Researcher: The target is a DUF5606 domain-containing protein from Sediminibacterium, and the binder is a 92-residue minibinder. The sequences are:
Target: MEYNKLISVTGMSGLFEMVSSKNDGAIVKSLEDNSTKFVSSRVHNFSHLESIEVYTIRENVNLADVFKAMEASTEALPAEKDPAATKAYFQKVFPDMDFDRVYASDMKKMVKWFRILKANNVKIELTEAPEEAE
Starting binder: GPRDRVEVEQLSERRFRVRALGRVMRYRILSPEQYIERFGSYDPALVAFLLFRRIRREIEKRVKDPARLYRIRDRLREALARIFAPIPHPGQ

Predicted complex (target, then binder):
Amino acid sequence: MEYNKLISVTGMSGLFEMVSSKNDGAIVKSLEDNSTKFVSSRVHNFSHLESIEVYTIRENVNLADVFKAMEASTEALPAEKDPAATKAYFQKVFPDMDFDRVYASDMKKMVKWFRILKANNVKIELTEAPEEAE
Amino acid sequence: GPRDRVEVEQLSERRFRVRALGRVMRYRILSPEQYIERFGSYDPALVAFLLFRRIRREIEKRVKDPARLYRIRDRLREALARIFAPIPHPGQ
């Protein structure tokens, strides 16, 4: 299960693997229960996890950098449904995060996504340099 | 200022011209089929992200002032978003 094939879907909790892409949607597989289903792009927005950025007080960073900081940390992963605990956690683990622009719902998502990634032994890595510069 | 201007122009389906820092750079992206093979789908925001990283690398070689670099990278994000899609954040 590869990091570069993982997506998030608006209106659906958790992470999915793109199984196949069709005209107006995709067949996705849930990393939580391995169920598959067709998801319409007319109703849902898909985001590749690899492409997601996080606001910081300096330059925005890729979400993978936040996950790597979480992997390196000895801080216990908080209960994601507790906004104060999730904020306190990121204040310790990634203090440059812009807490005025990163909402409690975003932090809840990142904690849940990290839990799913660890449960599935997903290696967090970005796709390397493109081969086709002219 | 005008020194910090970034322009991205699509020349063909897969070829792009970038004008920045008084220079002209050219880039070719993967085909939709190649994106599907590698990533499972063709996603304009992913394309923008990958191209942003390639162009950013060249800009970072030439610009050392952090404030100027931040402005140029931000303008690059805007230029790519007009052609493809904005790079997403966790709430999107």
Where on the target does the binder sit?

Modeller: On a surface with two characters. Greasy residues such as I7, M18, F46, I52, M110 and W113 offer places to bury side chains, while E50, E53, E59 and the tail E131 to E134 supply negative charge. The structures are computed, and so is the direction of every binding change; no measurement has confirmed either. The starting binder is the first parent sequence, and a candidate replaces it only if it is predicted to bind better.

Researcher: Compared with the parent sequence, does R26->Y + F39->K + R54->H + R73->Q improve binding?

Modeller: No, binding is predicted to decline. On helix 1, F39 packs on the target's N4 and T127; K39 instead forms a salt bridge with E50 and a hydrogen bond to T127. On strand 3, R26 packs on E134, where Y26 has only slight contact. On helix 2, R54 bonds to the backbone of E132, and H54 shifts to E131 and A133. On helix 3, Q73 loses R73's salt bridge with E59. Less positive charge facing an acidic surface may contribute, but the four mutations can't be separated. The parent stays.

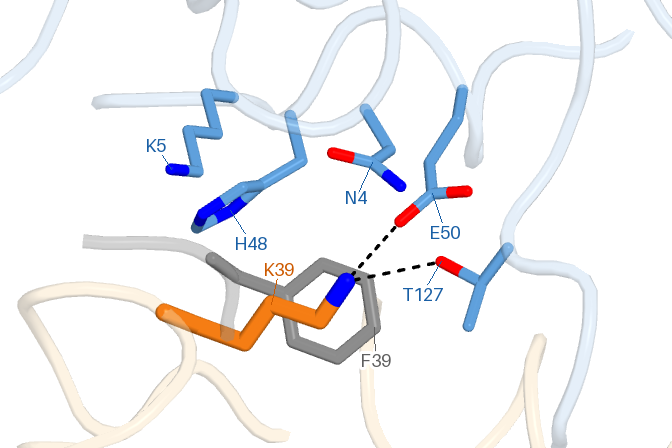
F39->K, with target residues N4, K5, H48, E50 and T127 in blue, the old side chain in gray and the new one in orange. Throughout, dashed lines are the polar contacts of just the one model drawn; the discussion ignores those that don't recur across predictions.

Researcher: Does R15->P + F49->L + R54->D + P88->D improve complementarity at the interface?

Modeller: No, binding is predicted to worsen greatly. The model settles on no reliable placement for this candidate, so only the lost contacts can be read. F49 on helix 2 packs on E50, S51 and L126; R54 packs on P130; P88, in the C-terminal loop, packs on S47, S51 and I52 and pairs backbone to backbone with E53. R15 on strand 2 only grazes E134. D54 and D88 probably hurt by putting negative charge near target glutamates. The parent is unchanged.

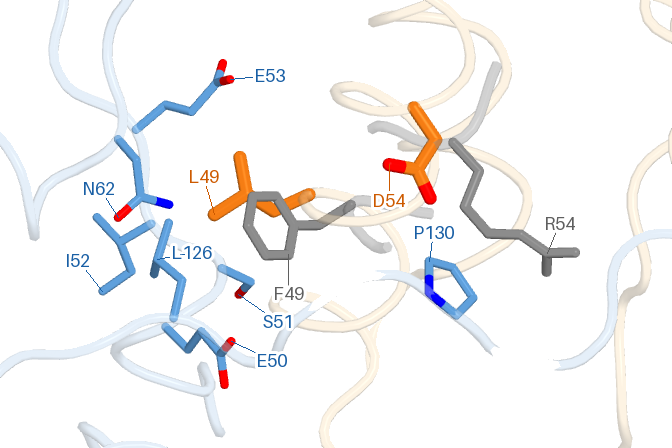
R54->D and F49->L laid onto the parent's pose, near target residues E50, S51, I52, E53, N62, L126 and P130.

Researcher: Would Y27->F + F39->L + I87->Y + P88->A make the binder better?

Modeller: Probably not; it looks much worse in the predictions. Again there is no dependable pose. In the parent, F39 packs on N4 and T127, I87 in the C-terminal loop packs on E53, and P88 covers S47, S51 and I52. Y27 on strand 3 has only light contact with the acidic tail. L39 and A88 are both smaller than what they replace, which may cost packing, but no single mutation can be blamed. The parent stays.

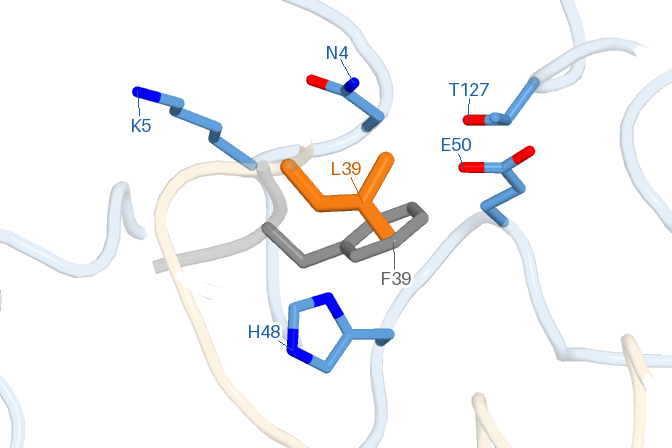
F39->L laid onto the parent's pose, with target residues N4, K5, H48, E50 and T127.

Researcher: Should R53->W + R73->V be avoided?

Modeller: Yes, binding is predicted to drop sharply. R53 on helix 2 packs on L126 and hydrogen-bonds to the backbone of T127, while R73 on helix 3 makes a salt bridge with E59. Neither tryptophan nor valine carries the charge for that bridge, a likely part of the loss. The candidate's own pose is too uncertain to show more, and the parent stays.

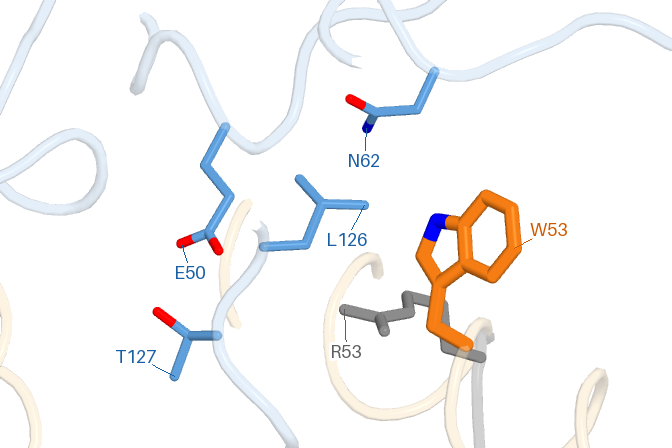
R53->W beside target residues E50, N62, L126 and T127.

Researcher: Does L50->R + R77->A damage binding to the target?

Modeller: It does; binding is predicted to suffer badly. R77 on helix 3 forms salt bridges with E53 and E59, and alanine can form neither. L50 on helix 2 has no lasting target contact in the parent, so the contacts don't show what R50 does. The pose is unreliable, and the two effects remain tangled. The parent is kept.

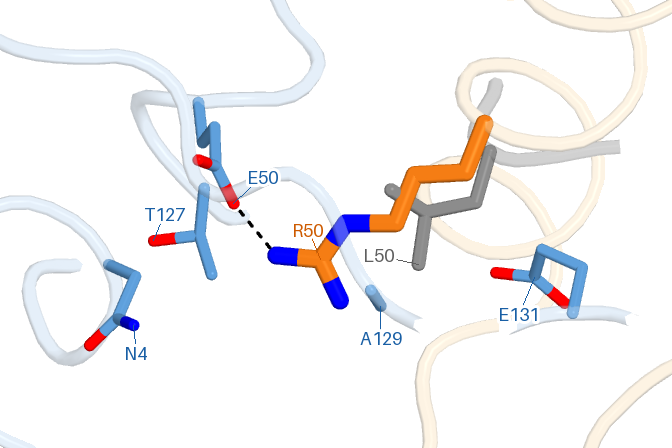
L50->R, with target residues N4, E50, T127, A129 and E131 shown.

Researcher: Is R57->K + P88->S expected to keep, gain or lose binding?

Modeller: It is likely to lose binding, by a large margin. Here the pose can be read. S88 keeps the backbone pairing with E53 but gives up P88's packing on S47, S51 and I52. K57 on helix 2 loses R57's slight contact with A129 and P130. The lost packing at 88 is a plausible cause, since serine is smaller and more polar, and the few contacts gained elsewhere don't compensate. The parent remains.

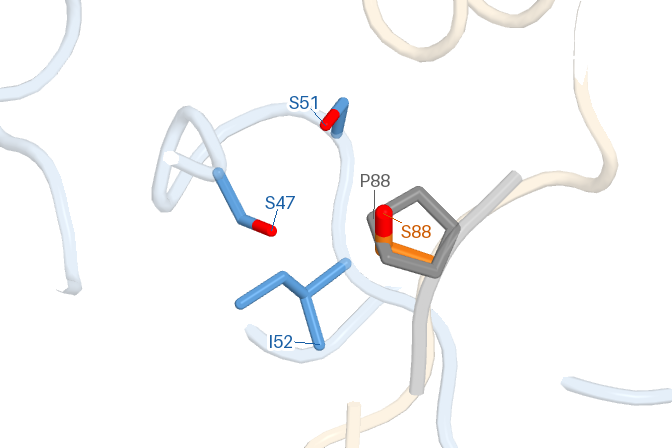
P88->S near target residues S47, S51 and I52.

Researcher: Set against the parent sequence, does R26->V + S41->F improve binding?

Modeller: Yes, binding is predicted to improve. S41, in the loop after helix 1, makes one hydrogen bond to H48. F41 instead packs on I7, M18, F46 and H48, a good match of greasy side chain to greasy surface. V26 gives up R26's packing on E134. The gain probably comes from position 41, though the pair isn't tested separately. Both mutations carry forward into the new parent.

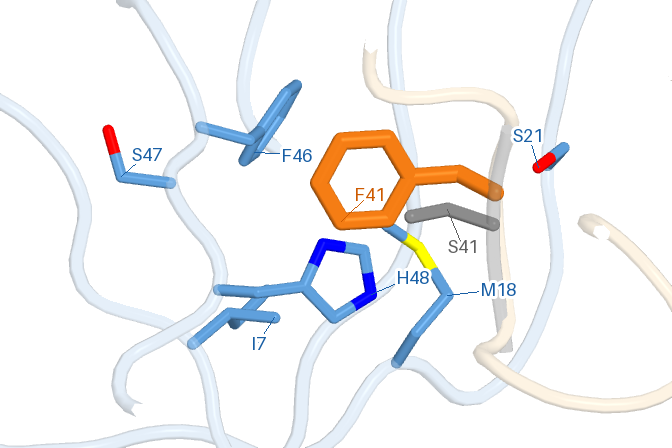
S41->F among target residues I7, M18, S21, F46, S47 and H48.

Researcher: Does Y27->V + F41->T improve complementarity?

Modeller: No, binding is predicted to be unchanged. T41 keeps only the packing on M18, losing I7, F46 and H48. V27 still touches the tail lightly, at E132 and A133. New contacts by R28, I29 and L51 with E131 and E132 may offset the loss at 41. The parent keeps Y27 and F41.

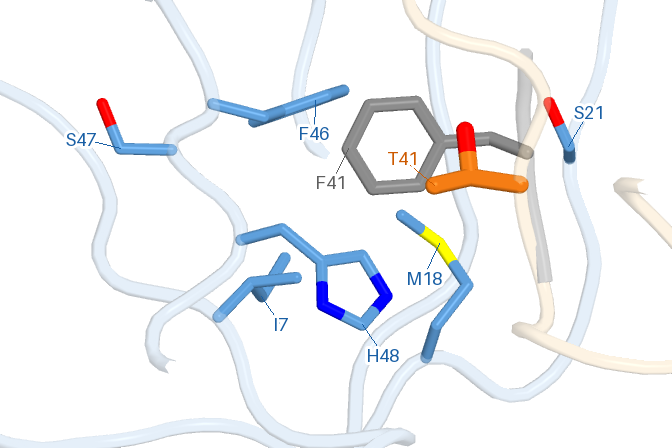
F41->T, with target residues I7, M18, S21, F46, S47 and H48.

Researcher: Would L30->N + R53->I make the binder better?

Modeller: Probably not; the prediction is level with the parent. L30, in the loop before helix 1, packs on P130, while N30 just brushes E131. I53 has no lasting target contact, so R53's packing on L126 and its bond to T127's backbone both go. That suggests neither set of contacts is essential here, though one change could be masking the other. Neither is carried forward.

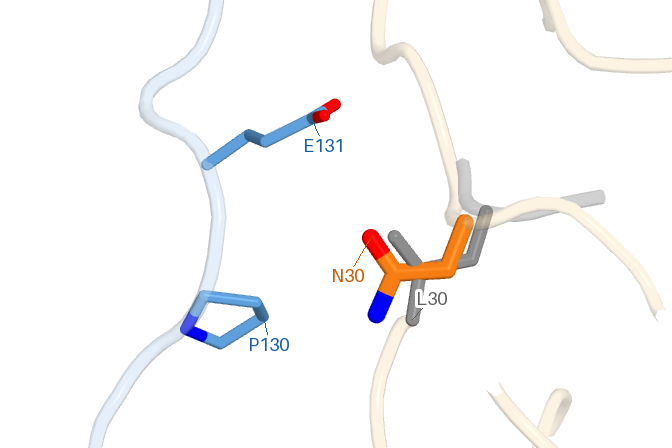
L30->N beside target residues P130 and E131.

Researcher: Should I29->L + R38->P + R77->Y + I87->P be avoided?

Modeller: Yes, binding is predicted to drop steeply. No trustworthy pose emerges. The parent's R38, on helix 1, packs on P130 and bonds to K5 through its backbone; R77 has a salt bridge with E53 and a bond to N60's backbone; I87 packs on E53; I29 only skims E131. Proline tends to disrupt helices, so P38 is one suspect, and Y77's missing charge is another. The parent stays.

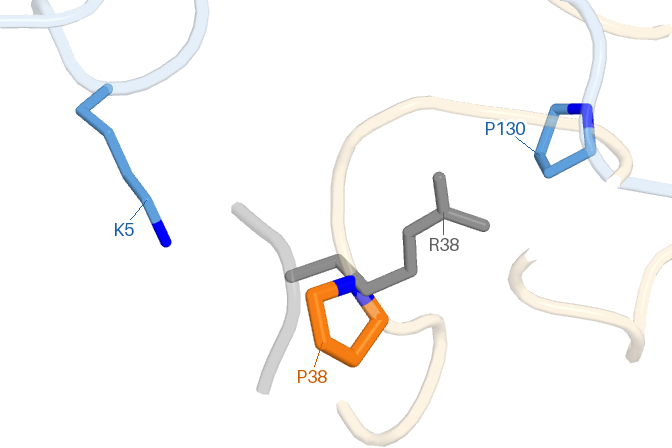
R38->P laid onto the parent's pose, near target residues K5 and P130.

Researcher: Does F41->L + P90->Q damage binding?

Modeller: It does; binding is predicted to suffer. L41 holds M18 and H48 but loses F41's contact with I7 and F46. Q90, in the C-terminal loop, still packs on I52, V54, D106, M110 and W113, but its backbone bond moves from K109 to E53. The smaller greasy contact at 41 may explain the decline, though Q90 can't be cleared. The parent stands.

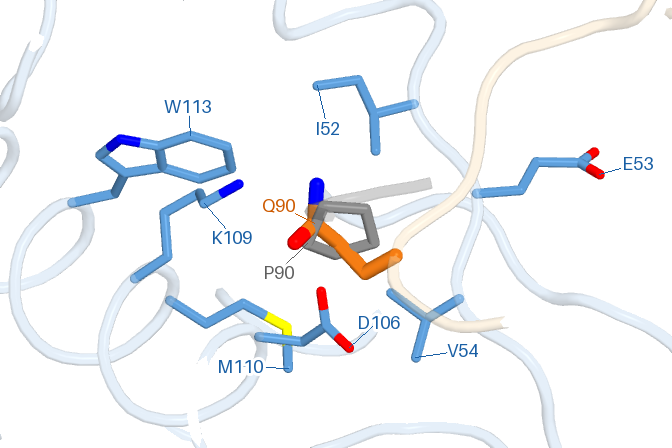
P90->Q, with target residues I52, E53, V54, D106, K109, M110 and W113.

Researcher: Is L30->M + E37->K + R53->D + R54->S expected to keep, gain or lose binding?

Modeller: It is likely to lose binding heavily. The parent's R54 has a salt bridge with E131 and packs on A129, and R53 bonds to T127's backbone. Serine can't make that bridge, and D53 adds negative charge near an acidic tail, so unfavorable charge is a reasonable inference. L30 packs on P130, and E37 on helix 1 scarcely meets K5. The new pose is unclear, and the parent is unchanged.

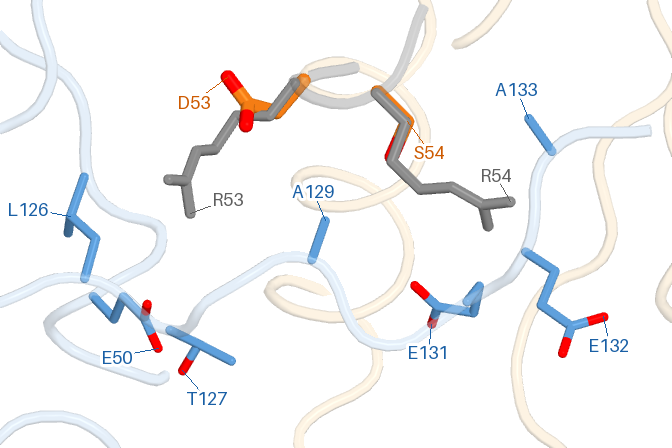
R53->D and R54->S laid onto the parent's pose, with target residues E50, L126, T127, A129, E131, E132 and A133.

Researcher: How does Y70->K + R77->Y compare with the parent sequence?

Modeller: Binding is predicted to decline severely. Y70 on helix 3 packs on E59, and K70 has no lasting target contact. Y77 still packs on E53 and hydrogen-bonds to it, but the salt bridge and the bond to N60's backbone are gone. Losing R77's charge opposite a glutamate probably matters, although K70 shares the suspicion. The parent stays.

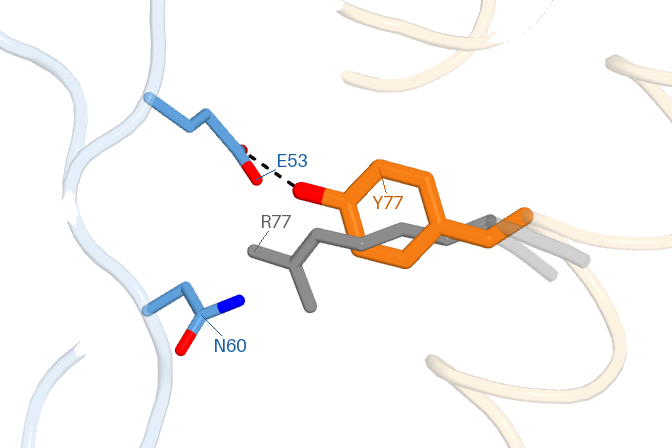
R77->Y near target residues E53 and N60.

Researcher: Does R15->L + D43->N + R73->S + R77->F improve complementarity?

Modeller: No, binding is predicted to worsen by a wide margin. F77 packs on E53 but can't replace R77's salt bridge, and S73 loses the one R73 makes with E59. N43, in the loop before helix 2, keeps D43's packing and side-chain bond to H48 but not the bond to H48's backbone. Position 15 has no steady contact either way. R56 picks up a salt bridge with E59, evidently not enough. Lost positive charge is the likeliest theme. The parent is kept.

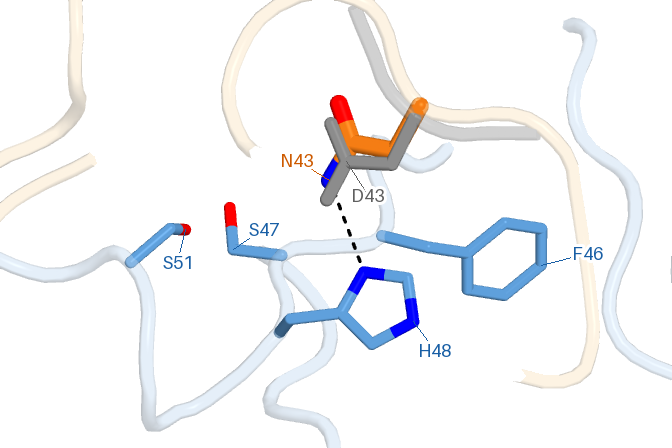
D43->N beside target residues F46, S47, H48 and S51.

Researcher: Would R15->T + V26->K + L30->H + R38->V make the binder better?

Modeller: Probably not; it looks far worse in the predictions. In the parent, R38 packs on P130 and its backbone bonds to K5, and L30 also packs on P130. R15 and V26 have no steady target contact. With no reliable pose for the candidate, the contacts don't explain the size of the fall. The parent stays.

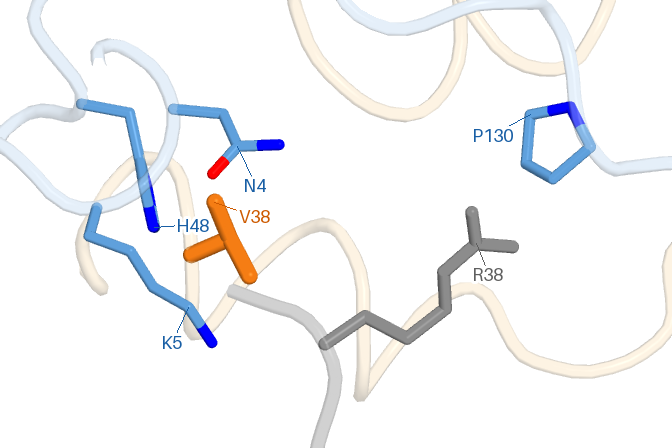
R38->V laid onto the parent's pose, with target residues N4, K5, H48 and P130.

Researcher: Should I29->V + E37->L + F39->M + D43->G be avoided?

Modeller: Yes, binding is predicted to drop sharply. F39 packs on N4, H48 and T127, and D43 both packs on H48 and hydrogen-bonds to it. M39 isn't aromatic, and G43 has no side chain to offer, so lost contact at these two is a fair guess. I29 and E37 touch the target only lightly. The pose is unresolved, and the parent remains.

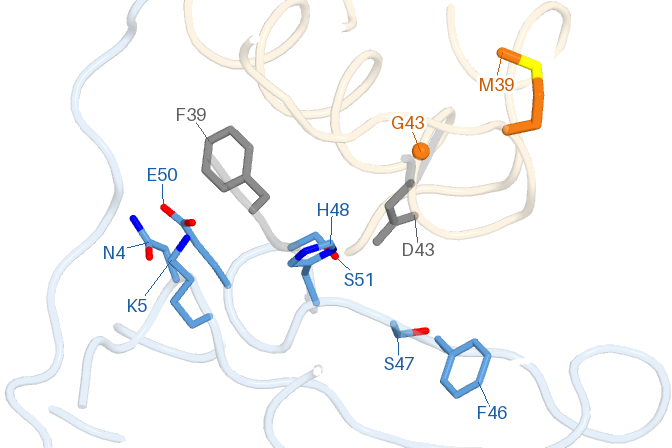
F39->M and D43->G laid onto the parent's pose, near target residues N4, K5, F46, S47, H48, E50 and S51.

Researcher: Does Y70->W + I87->M damage binding?

Modeller: It doesn't; binding is predicted to improve. W70 packs on R58 as well as E59, where Y70 reaches only E59. M87 keeps I87's packing on E53. The larger aromatic surface at 70 is a plausible source of the gain, but the two mutations come together. Both carry forward into the new parent.

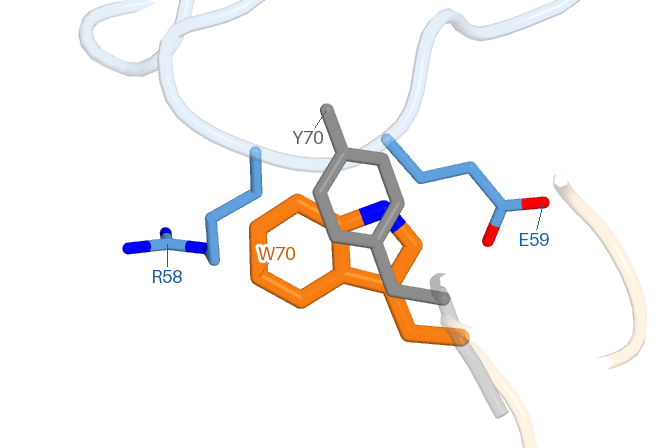
Y70->W with target residues R58 and E59.

Researcher: Is F39->Y + F41->I + D43->L + R73->S expected to keep, gain or lose binding?

Modeller: It is likely to gain binding. L43 trades D43's hydrogen bonds to H48 for packing on F46, S47 and H48. I41 keeps M18, F46 and H48 and adds a backbone bond to H48, while losing I7 and S47. Y39 packs on N4 and P130. S73 gives up the salt bridge with E59, a loss the others appear to outweigh. More greasy contact around F46 may be the reason, but credit can't be divided. All four carry forward.

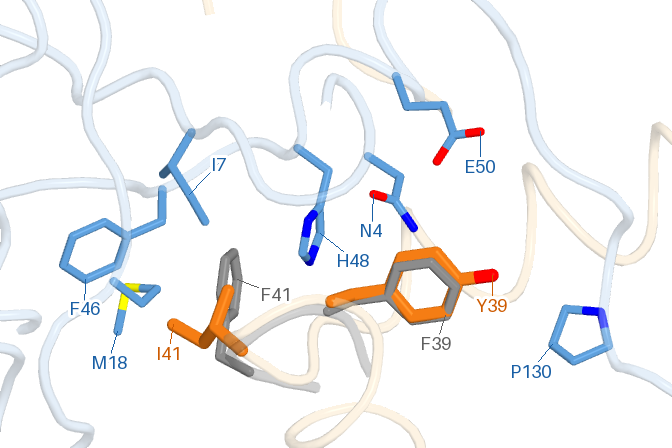
F41->I and F39->Y among target residues N4, I7, M18, F46, H48, E50 and P130.

Researcher: Which sequence is the overall best?

Modeller: This one, predicted to bind far better than the starting binder. It combines R26->V, F39->Y, S41->I, D43->L, Y70->W, R73->S and I87->M.
Best binder: GPRDRVEVEQLSERRFRVRALGRVMVYRILSPEQYIERYGIYLPALVAFLLFRRIRREIEKRVKDPARLWRISDRLREALARIFAPMPHPGQ

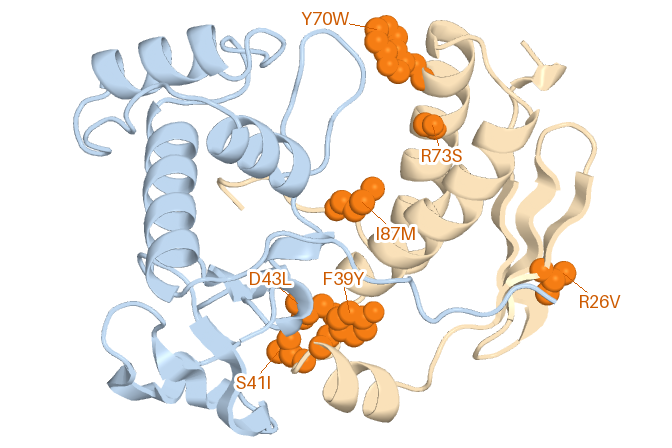
The whole complex, with the target in pale blue, the binder in pale orange and side chains that differ from the start as orange spheres.

Researcher: What does this target want from a binder?

Modeller: The predictions favor greasy side chains at 41 and 43, facing M18, F46 and H48, though size alone doesn't rank them: at 41, phenylalanine and isoleucine appear in improved candidates and leucine in a weaker one. They favor an aromatic at 39, where lysine, leucine and methionine all appear in losing candidates, and tryptophan at 70, where lysine does poorly.

Arginine looks worth keeping at 77, opposite E53 and E59, and at 54, beside the acidic tail; every replacement tried there falls in a losing candidate. Not every arginine matters equally: R73->S sits in the best sequence, and R53->I in a neutral candidate. Proline at 88 also seems worth keeping, since aspartate, alanine and serine all coincide with large losses.

So avoid adding negative charge near the glutamates, removing R54 or R77, or trimming P88. Nearly all of this rests on combined mutations, so single changes at these positions would be the most informative next test.